# Fitting a nanobody to an acidic, partly nonpolar site on a Knr4/Smi1-like protein

This site, on an actinomycete Knr4/Smi1-like domain-containing protein, mixes acidic side chains with nonpolar patches and exposed backbone. A binder must cover the nonpolar surface without stranding charges or hydrogen-bonding groups. Every structure and binding effect described here comes from computer prediction, not from experiment.

Target: MDPMDTERADPADLDTLRAAFPPELRRPPLGWEAVHAFESEQGVVLPEPYRTMVAEICDGSGEGPADVDGLIPLERLPADWGPDTGQRAPAKPFPLTEAWVWEDDPRPYEELEPLIDEVGNDGSIVLGTDGCGLYWHLVVTGAQRGRIWAVSDVGAAPAEEEPGFADWVAHWAKSR

Starting nanobody: EVQLVESGGGLVQAGGSLRLSCVASGITSGFLAAAWYRQPPGNERDWVATIPFRKTKYADSVKGRFTVSRDNAKNTLYLQMNSLEPEDTATYYCWDALRRIWGQGTLVTVSS

Here is the predicted structure of the unmutated complex.
Amino acid sequence: MDPMDTERADPADLDTLRAAFPPELRRPPLGWEAVHAFESEQGVVLPEPYRTMVAEICDGSGEGPADVDGLIPLERLPADWGPDTGQRAPAKPFPLTEAWVWEDDPRPYEELEPLIDEVGNDGSIVLGTDGCGLYWHLVVTGAQRGRIWAVSDVGAAPAEEEPGFADWVAHWAKSR
Amino acid sequence: EVQLVESGGGLVQAGGSLRLSCVASGITSGFLAAAWYRQPPGNERDWVATIPFRKTKYADSVKGRFTVSRDNAKNTLYLQMNSLEPEDTATYYCWDALRRIWGQGTLVTVSS
Repeated sequence: MDPMDTERADPADLDTLRAAFPPELRRPPLGWEAVHAFESEQGVVLPEPYRTMVAEICDGSGEGPADVDGLIPLERLPADWGPDTGQRAPAKPFPLTEAWVWEDDPRPYEELEPLIDEVGNDGSIVLGTDGCGLYWHLVVTGAQRGRIWAVSDVGAAPAEEEPGFADWVAHWAKSR
Repeated sequence: EVQLVESGGGLVQAGGSLRLSCVASGITSGFLAAAWYRQPPGNERDWVATIPFRKTKYADSVKGRFTVSRDNAKNTLYLQMNSLEPEDTATYYCWDALRRIWGQGTLVTVSS
């Protein structure tokens, strides 16, 4: 068993998540058996409190911090996800620790393209989209594990004011 | 504090052109994902165009007439509007998706 399987969600974070997603917004929770199966299959341990949320509270939502269709279920990608970006690899480390606007990078595009693909596909799950070419990722593997990142066709940056999942949800819920 | 300021709106005759600008202040990274929206008088805000680097998308009503671009060295988004029609009359807003902020808007009036 991966040592990360003993991580527990902060009860206050779970209270925040339950308040943010009233029952009518909740898609059915996945349950712990299915979460463990996903984690075993993908070779990851999901960060808390997201892990407990999908196991016990809801697996996706009708509304949420991602403007288009809320949070998507764990095993789904947004409808507009770009299939040409390569294969998803949540168990590989997320490659960034700081913002990178690759459009401004002076290197030749052929040197950048593999790195851009890694940012989009490695070390994260996709939580949803705002419909503007922006996707919200939760980092599951690597130094940024547990952080919320925005990824687009021009760059990637961590969420500055809402670094973790609970904070990101709470910020949205207060502004609703 | 991050702020977005649109400019370039005004009165123009049908068939004319305008170029809108959206200047961001207080940002340390360039725009990652942005969009232009418009709000016709008495109506809801409608999406006009999205500005991802390789996947720029336009609403059907503006395709071929509007062009979006970005200059991250100046922290500026542009909307070039050509062949304007009276139906394009609206307040135009830029939107920064990463920071979830709107600009104040700039009014475009297209007269026949």

Residues are numbered sequentially along each chain, not by an antibody scheme. All mutations are in the binder, and each mutant is built on and compared with the working design, the best so far.

## 1. Gly30Ser+Phe53Arg

Gly30 in CDR1 has no steady contact, while Phe53 in CDR2 rests on target Glu103, Asp153 and Val154. With both mutations, predicted binding comes out about equal to the working design, which stays. Ser30 meets target Val101, and Arg53 forms a salt bridge with Glu103 but leaves the other two. The gains may simply offset the lost packing.

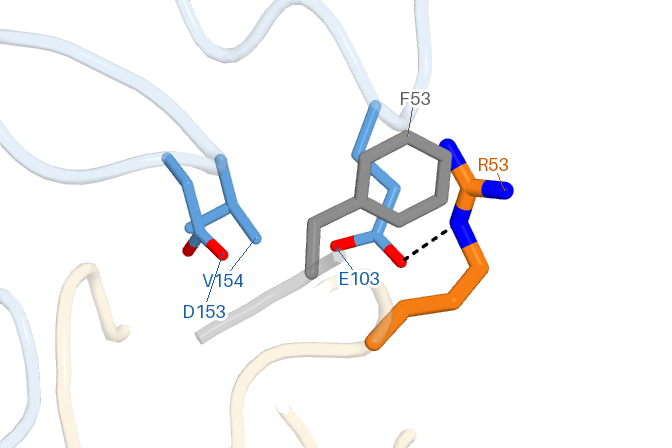
Phe53Arg near target Glu103, Asp153 and Val154, with the old side chain gray, the new one orange and target residues blue. In every panel, a dashed line is a polar contact in that particular model; the discussion ignores those that don't recur across predictions.

## 2. Gly30Ala+Pro52Gly

Gly30 lacks a partner, and Pro52 in CDR2 grazes target Val154. For this mutant, modelled binding deteriorates. No reliable placement emerges, and such slight original contacts do not explain why.

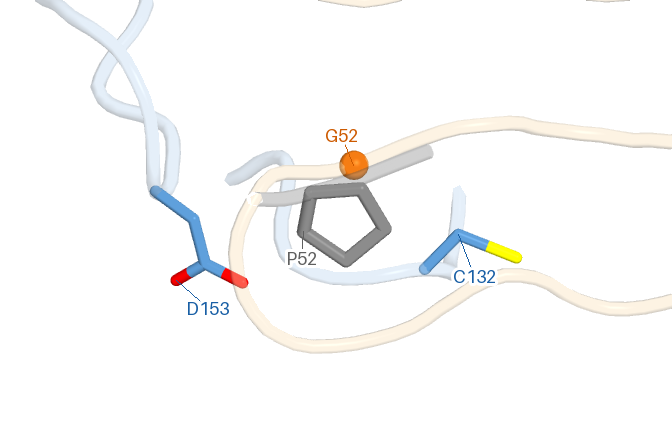
Pro52Gly near target Cys132 and Asp153.

## 3. Gly30Arg+Ala33Val

Gly30 changes alongside Ala33, which sits in CDR1 against target Leu134. Should both mutations be made, recognition is expected to deteriorate. The binding mode becomes uncertain. Branched valine may crowd Leu134, though the arginine could equally be responsible.

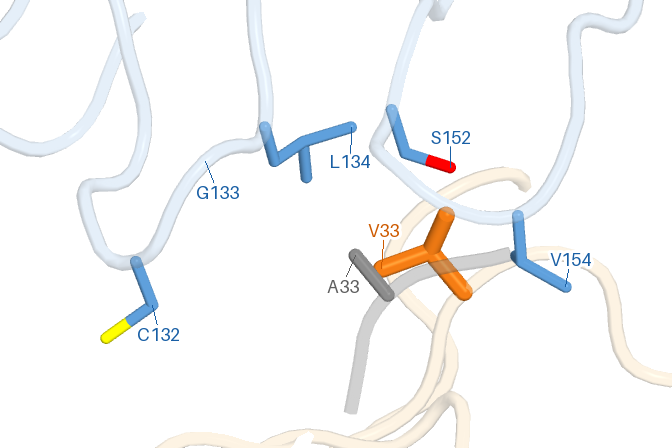
Ala33Val near target Cys132, Leu134 and Ser152.

## 4. Ala33Gly+Ala35Pro

In CDR1, Ala33 contacts target Leu134 and Ala35 brushes target Cys132. The mutant's predicted affinity sinks below the working design's, without a dependable complex. Proline removes a backbone hydrogen-bond donor and might distort the binder's strand.

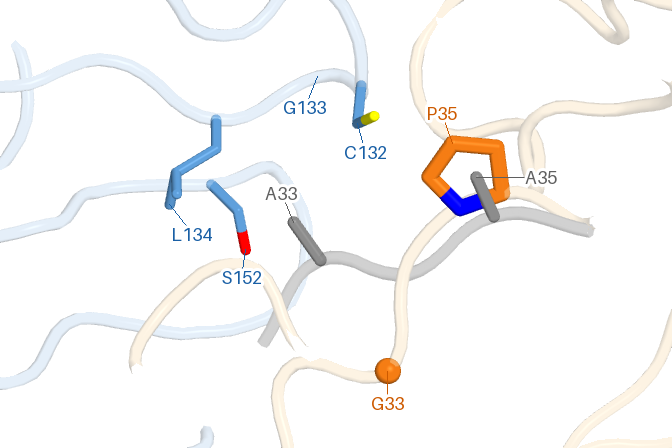
Ala33Gly+Ala35Pro laid onto the earlier pose, near target Cys132 and Leu134.

## 5. Leu32Glu+Ala97Ile

Leu32 in CDR1 covers target Gly155, Ala156 and Ala157 and makes a backbone hydrogen bond to Ser152. Ala97 in CDR3 meets target Leu134. Placed in the working design, this pair shifts predicted binding very unfavorably. Its placement is unresolved. Glutamate plausibly suits a nonpolar patch on an acidic protein poorly, and isoleucine may add crowding.

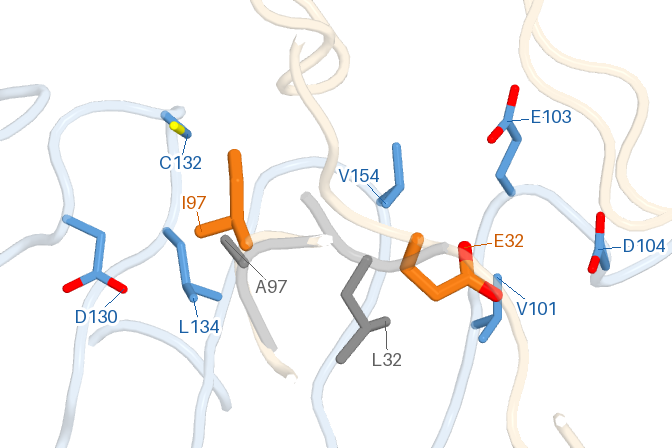
Leu32Glu+Ala97Ile laid onto the earlier pose, near target Glu103, Asp130, Leu134 and Val154.

## 6. Leu32Tyr+Arg100Trp

Leu32 covers the same patch. Arg100 in CDR3 pairs with target Asp130, hydrogen-bonds to the Pro65 backbone and lies against Trp136. The combination is predicted to be unfavorable for binding, and no clear arrangement results. Tryptophan cannot replace the salt bridge, and tyrosine may overfill the leucine's space.

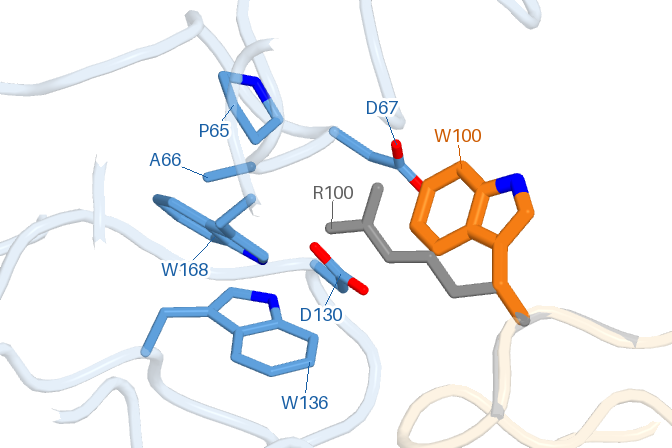
Arg100Trp laid onto the earlier pose, near target Pro65, Asp130 and Trp136.

## 7. Ala34Leu+Thr50Ser

Ala34 in CDR1 has no lasting contact, while Thr50 in CDR2 leans on target Cys132. With these mutations, computed binding comes out weaker and the orientation is doubtful. Serine gives up a potentially useful methyl group, and leucine could disturb the binder's own packing.

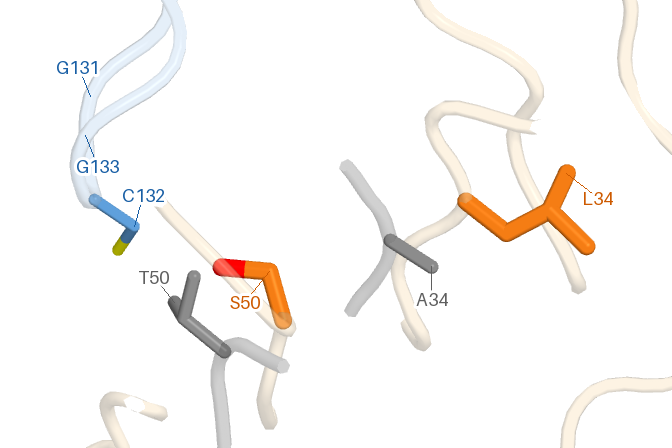
Ala34Leu+Thr50Ser near target Gly131, Cys132 and Gly133.

## 8. Pro52Tyr+Ala97Met

Pro52 lightly touches target Val154, and Ala97 abuts target Leu134. For this mutant, predicted binding deteriorates, with no trustworthy fit. Both replacements add bulk where room may be scarce.

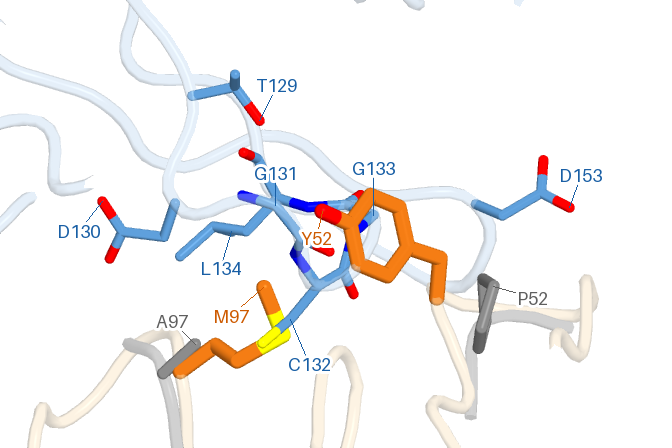
Pro52Tyr+Ala97Met laid onto the earlier pose, near target Cys132, Leu134 and Asp153.

## 9. Phe53Tyr+Ala97Gly

Phe53 contacts target Glu103, Asp153 and Val154, and Ala97 contacts target Leu134. Should both change, recognition is expected to continue about unaltered, so the starting design remains. Tyr53 lies against target Trp102, Glu103, Tyr109 and Val154, while Gly97 only skims Asp130, Leu134 and Trp136. Broader aromatic contact may compensate for the missing methyl group.

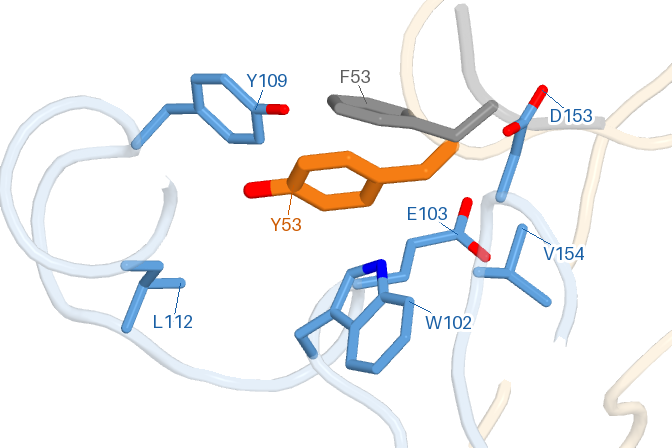
Phe53Tyr near target Trp102, Glu103, Tyr109 and Val154.

## 10. Thr28Ile+Arg54Thr

Thr28 in CDR1 has no steady partner. Arg54 in CDR2 lies along target Tyr109 and hydrogen-bonds to it. The mutant's computed affinity sinks below the working design's, and its position is uncertain. Threonine is probably too short to keep those contacts, though isoleucine's effect is unknown.

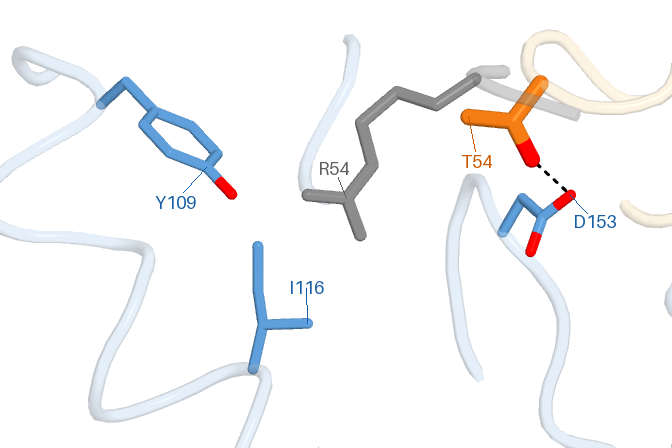
Arg54Thr near target Tyr109, Ile116 and Asp153.

## 11. Arg54Tyr+Ala97Tyr

Arg54 engages target Tyr109, and Ala97 engages target Leu134. Placed in the working design, the two tyrosines shift modelled binding unfavorably. No convincing complex forms. Lost positive charge may matter, as may size: isoleucine, methionine and tyrosine at binder position 97 all appear in weaker mutants, although never alone.

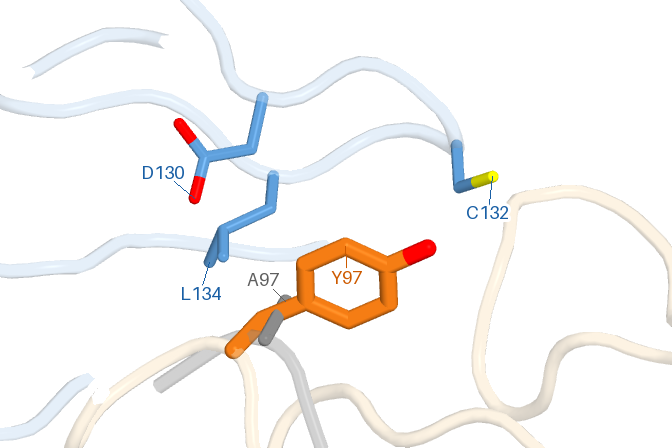
Ala97Tyr near target Asp130, Cys132 and Leu134.

## 12. Lys55Asn+Leu98Tyr

Lys55 in CDR2 grazes target Gly82 and Asp153. Leu98 in CDR3 loosely meets target Leu134, Trp136, Ala150 and Ala157. The pair is predicted to be favorable for binding and becomes the working design.

Tyr98 settles against target Trp136, Ala150, Ala157 and Glu160 and hydrogen-bonds to the Pro158 backbone. Asn55 only brushes target Asp153, and binder Ala97 gains contact with target Cys132. A ring that fills a loose space and adds a polar anchor is a plausible explanation, but the two mutations are not separated.

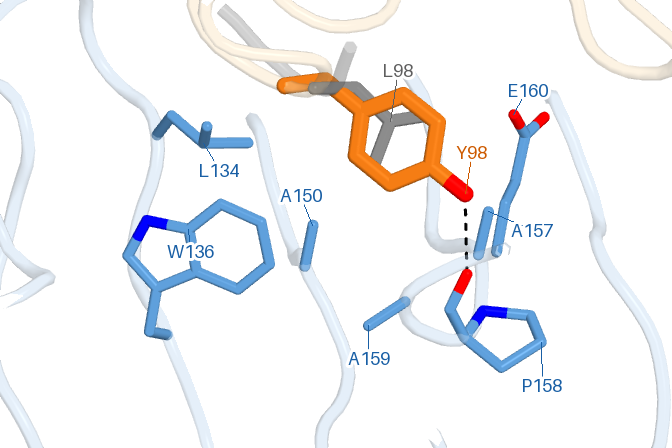
Leu98Tyr near target Trp136, Ala150, Ala157, Pro158 and Glu160.

## 13. Asn55Arg+Trp95Phe

Asn55 skims target Asp153, and Trp95 in CDR3 skims target Cys132. With these mutations, predicted binding comes out weaker. Yet Arg55 forms salt bridges with target Asp84 and Asp153, binder Arg54 gains a hydrogen bond to target Tyr109, and Phe95 keeps the light contact. The contacts do not explain the decline, so new salt bridges alone are a poor guide.

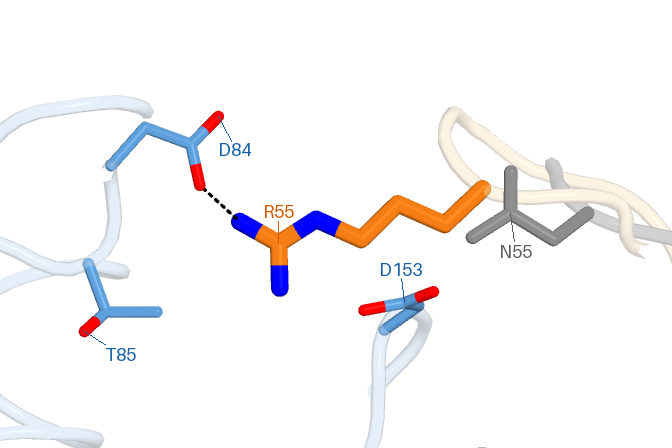
Asn55Arg near target Asp84, Thr85 and Asp153.

## 14. Ala33Gly+Pro52Gly

Ala33 now rests on target Cys132 and Leu134, while Pro52 grazes target Asp153 and Val154. For this mutant, modelled binding improves, and both glycines are carried forward.

The glycines touch the target only lightly, but binder Ala35 and Tyr37 gain packing against target Cys132, and binder Phe53 reaches target Trp102. Trimming side chains may let the surfaces settle together. Each mutation appeared earlier in a weaker mutant, so its partner or the background evidently matters.

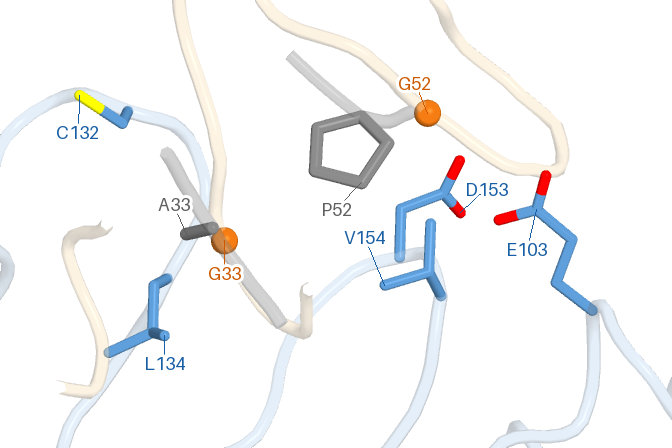
Ala33Gly+Pro52Gly near target Cys132, Leu134, Asp153 and Val154.

## 15. Phe53Gly+Arg54Lys

Phe53 spans target Trp102, Glu103, Tyr109, Asp153 and Val154. Arg54 contacts target Tyr109 and forms salt bridges with Asp117 and Asp153. Both make backbone hydrogen bonds to Asp153. Should both be replaced, recognition is expected to continue about unaltered, so neither mutation is kept.

Gly53 and Lys54 retain only the backbone bonds. Binder Leu32 gains target Val154, while binder Ala35 and Tyr37 lose target Cys132 and binder Asn55 loses a backbone bond to Asp153. This tolerance suggests that the loop now relies largely on its main chain.

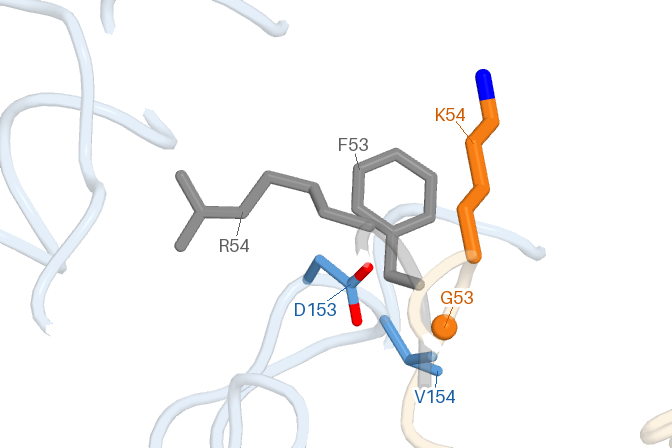
Phe53Gly+Arg54Lys near target Asp153 and Val154, with the old binder laid onto the new pose.

## 16. Ser29Val+Phe53Gly

Ser29 in CDR1 has no steady contact, and Phe53 still spreads across the target patch around Glu103 and Val154. The mutant's predicted affinity rises above the working design's, and it takes over that role.

Val29 meets target Ala157, and Gly53 keeps the backbone bond to Asp153. Binder Leu32 again gains target Val154, while binder Ala35 and Tyr37 leave target Cys132 and binder Arg54 leaves target Tyr109. The advantage over the previous mutant could come from valine's nonpolar contact, from retaining Arg54, or both.

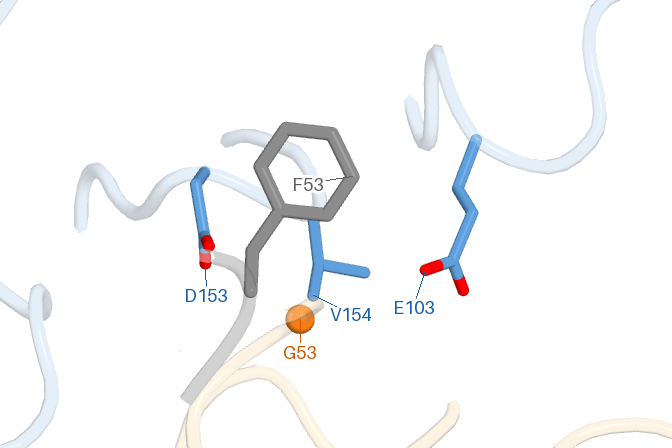
Phe53Gly near target Glu103, Asp153 and Val154, with the old binder laid onto the new pose.

## 17. Gly53Tyr+Asn55Lys

Gly53 makes a backbone bond to target Asp153, which Asn55 brushes. Placed in the working design, these mutations shift predicted binding very unfavorably, leaving no credible arrangement. Tyr53 was tolerated earlier and Lys55 is the original residue, so the remodelled loop may no longer accommodate one or both.

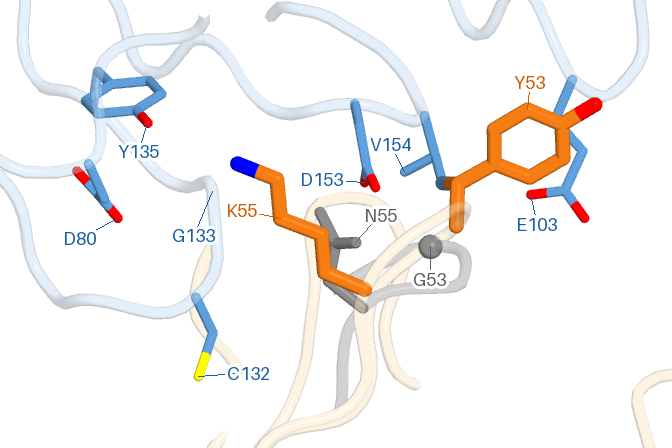
Gly53Tyr+Asn55Lys near target Asp80, Glu103, Asp153 and Val154.

## The resulting design and what the target wants

The best design is mutant 16, carrying Ser29Val+Ala33Gly+Pro52Gly+Phe53Gly+Lys55Asn+Leu98Tyr. It is predicted to bind far better than the start, with a confidently modelled interface.

Final nanobody: EVQLVESGGGLVQAGGSLRLSCVASGITVGFLGAAWYRQPPGNERDWVATIGGRNTKYADSVKGRFTVSRDNAKNTLYLQMNSLEPEDTATYYCWDAYRRIWGQGTLVTVSS

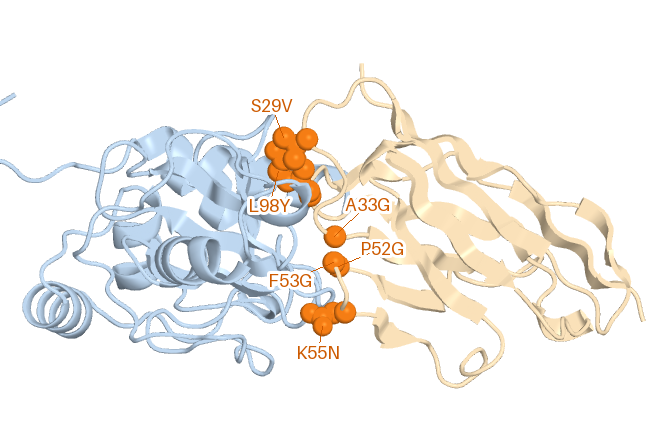
The final complex, with the target pale blue, the binder pale orange and side chains that differ from the start as orange spheres.

The predictions favor nonpolar cover for the target's Val154 to Ala157 stretch, supplied by binder Val29 and Leu32. Binder Tyr98 adds an aromatic ring over target Ala150, Ala157 and Glu160 and a hydrogen bond to the Pro158 backbone.

Near target Cys132 and Asp153, they favor small residues and backbone bonding, with glycines at binder positions 33, 52 and 53. Binder Gly52 bonds to the Cys132 main chain, with Thr50 packed alongside, while binder Gly53 and Arg54 make backbone bonds to Asp153.

Arginines serve the surrounding polar groups. Binder framework Arg70 pairs with target Glu103, binder Arg99 pairs with target Glu160, and binder Arg100 bonds to the target's Pro65 backbone while lying against Trp136.

The predictions disfavor bulk at binder positions 33, 52 and 97, glutamate or tyrosine at 32, and replacing Arg54 or Arg100 with uncharged residues. Each warning rests on paired mutations and remains an inference.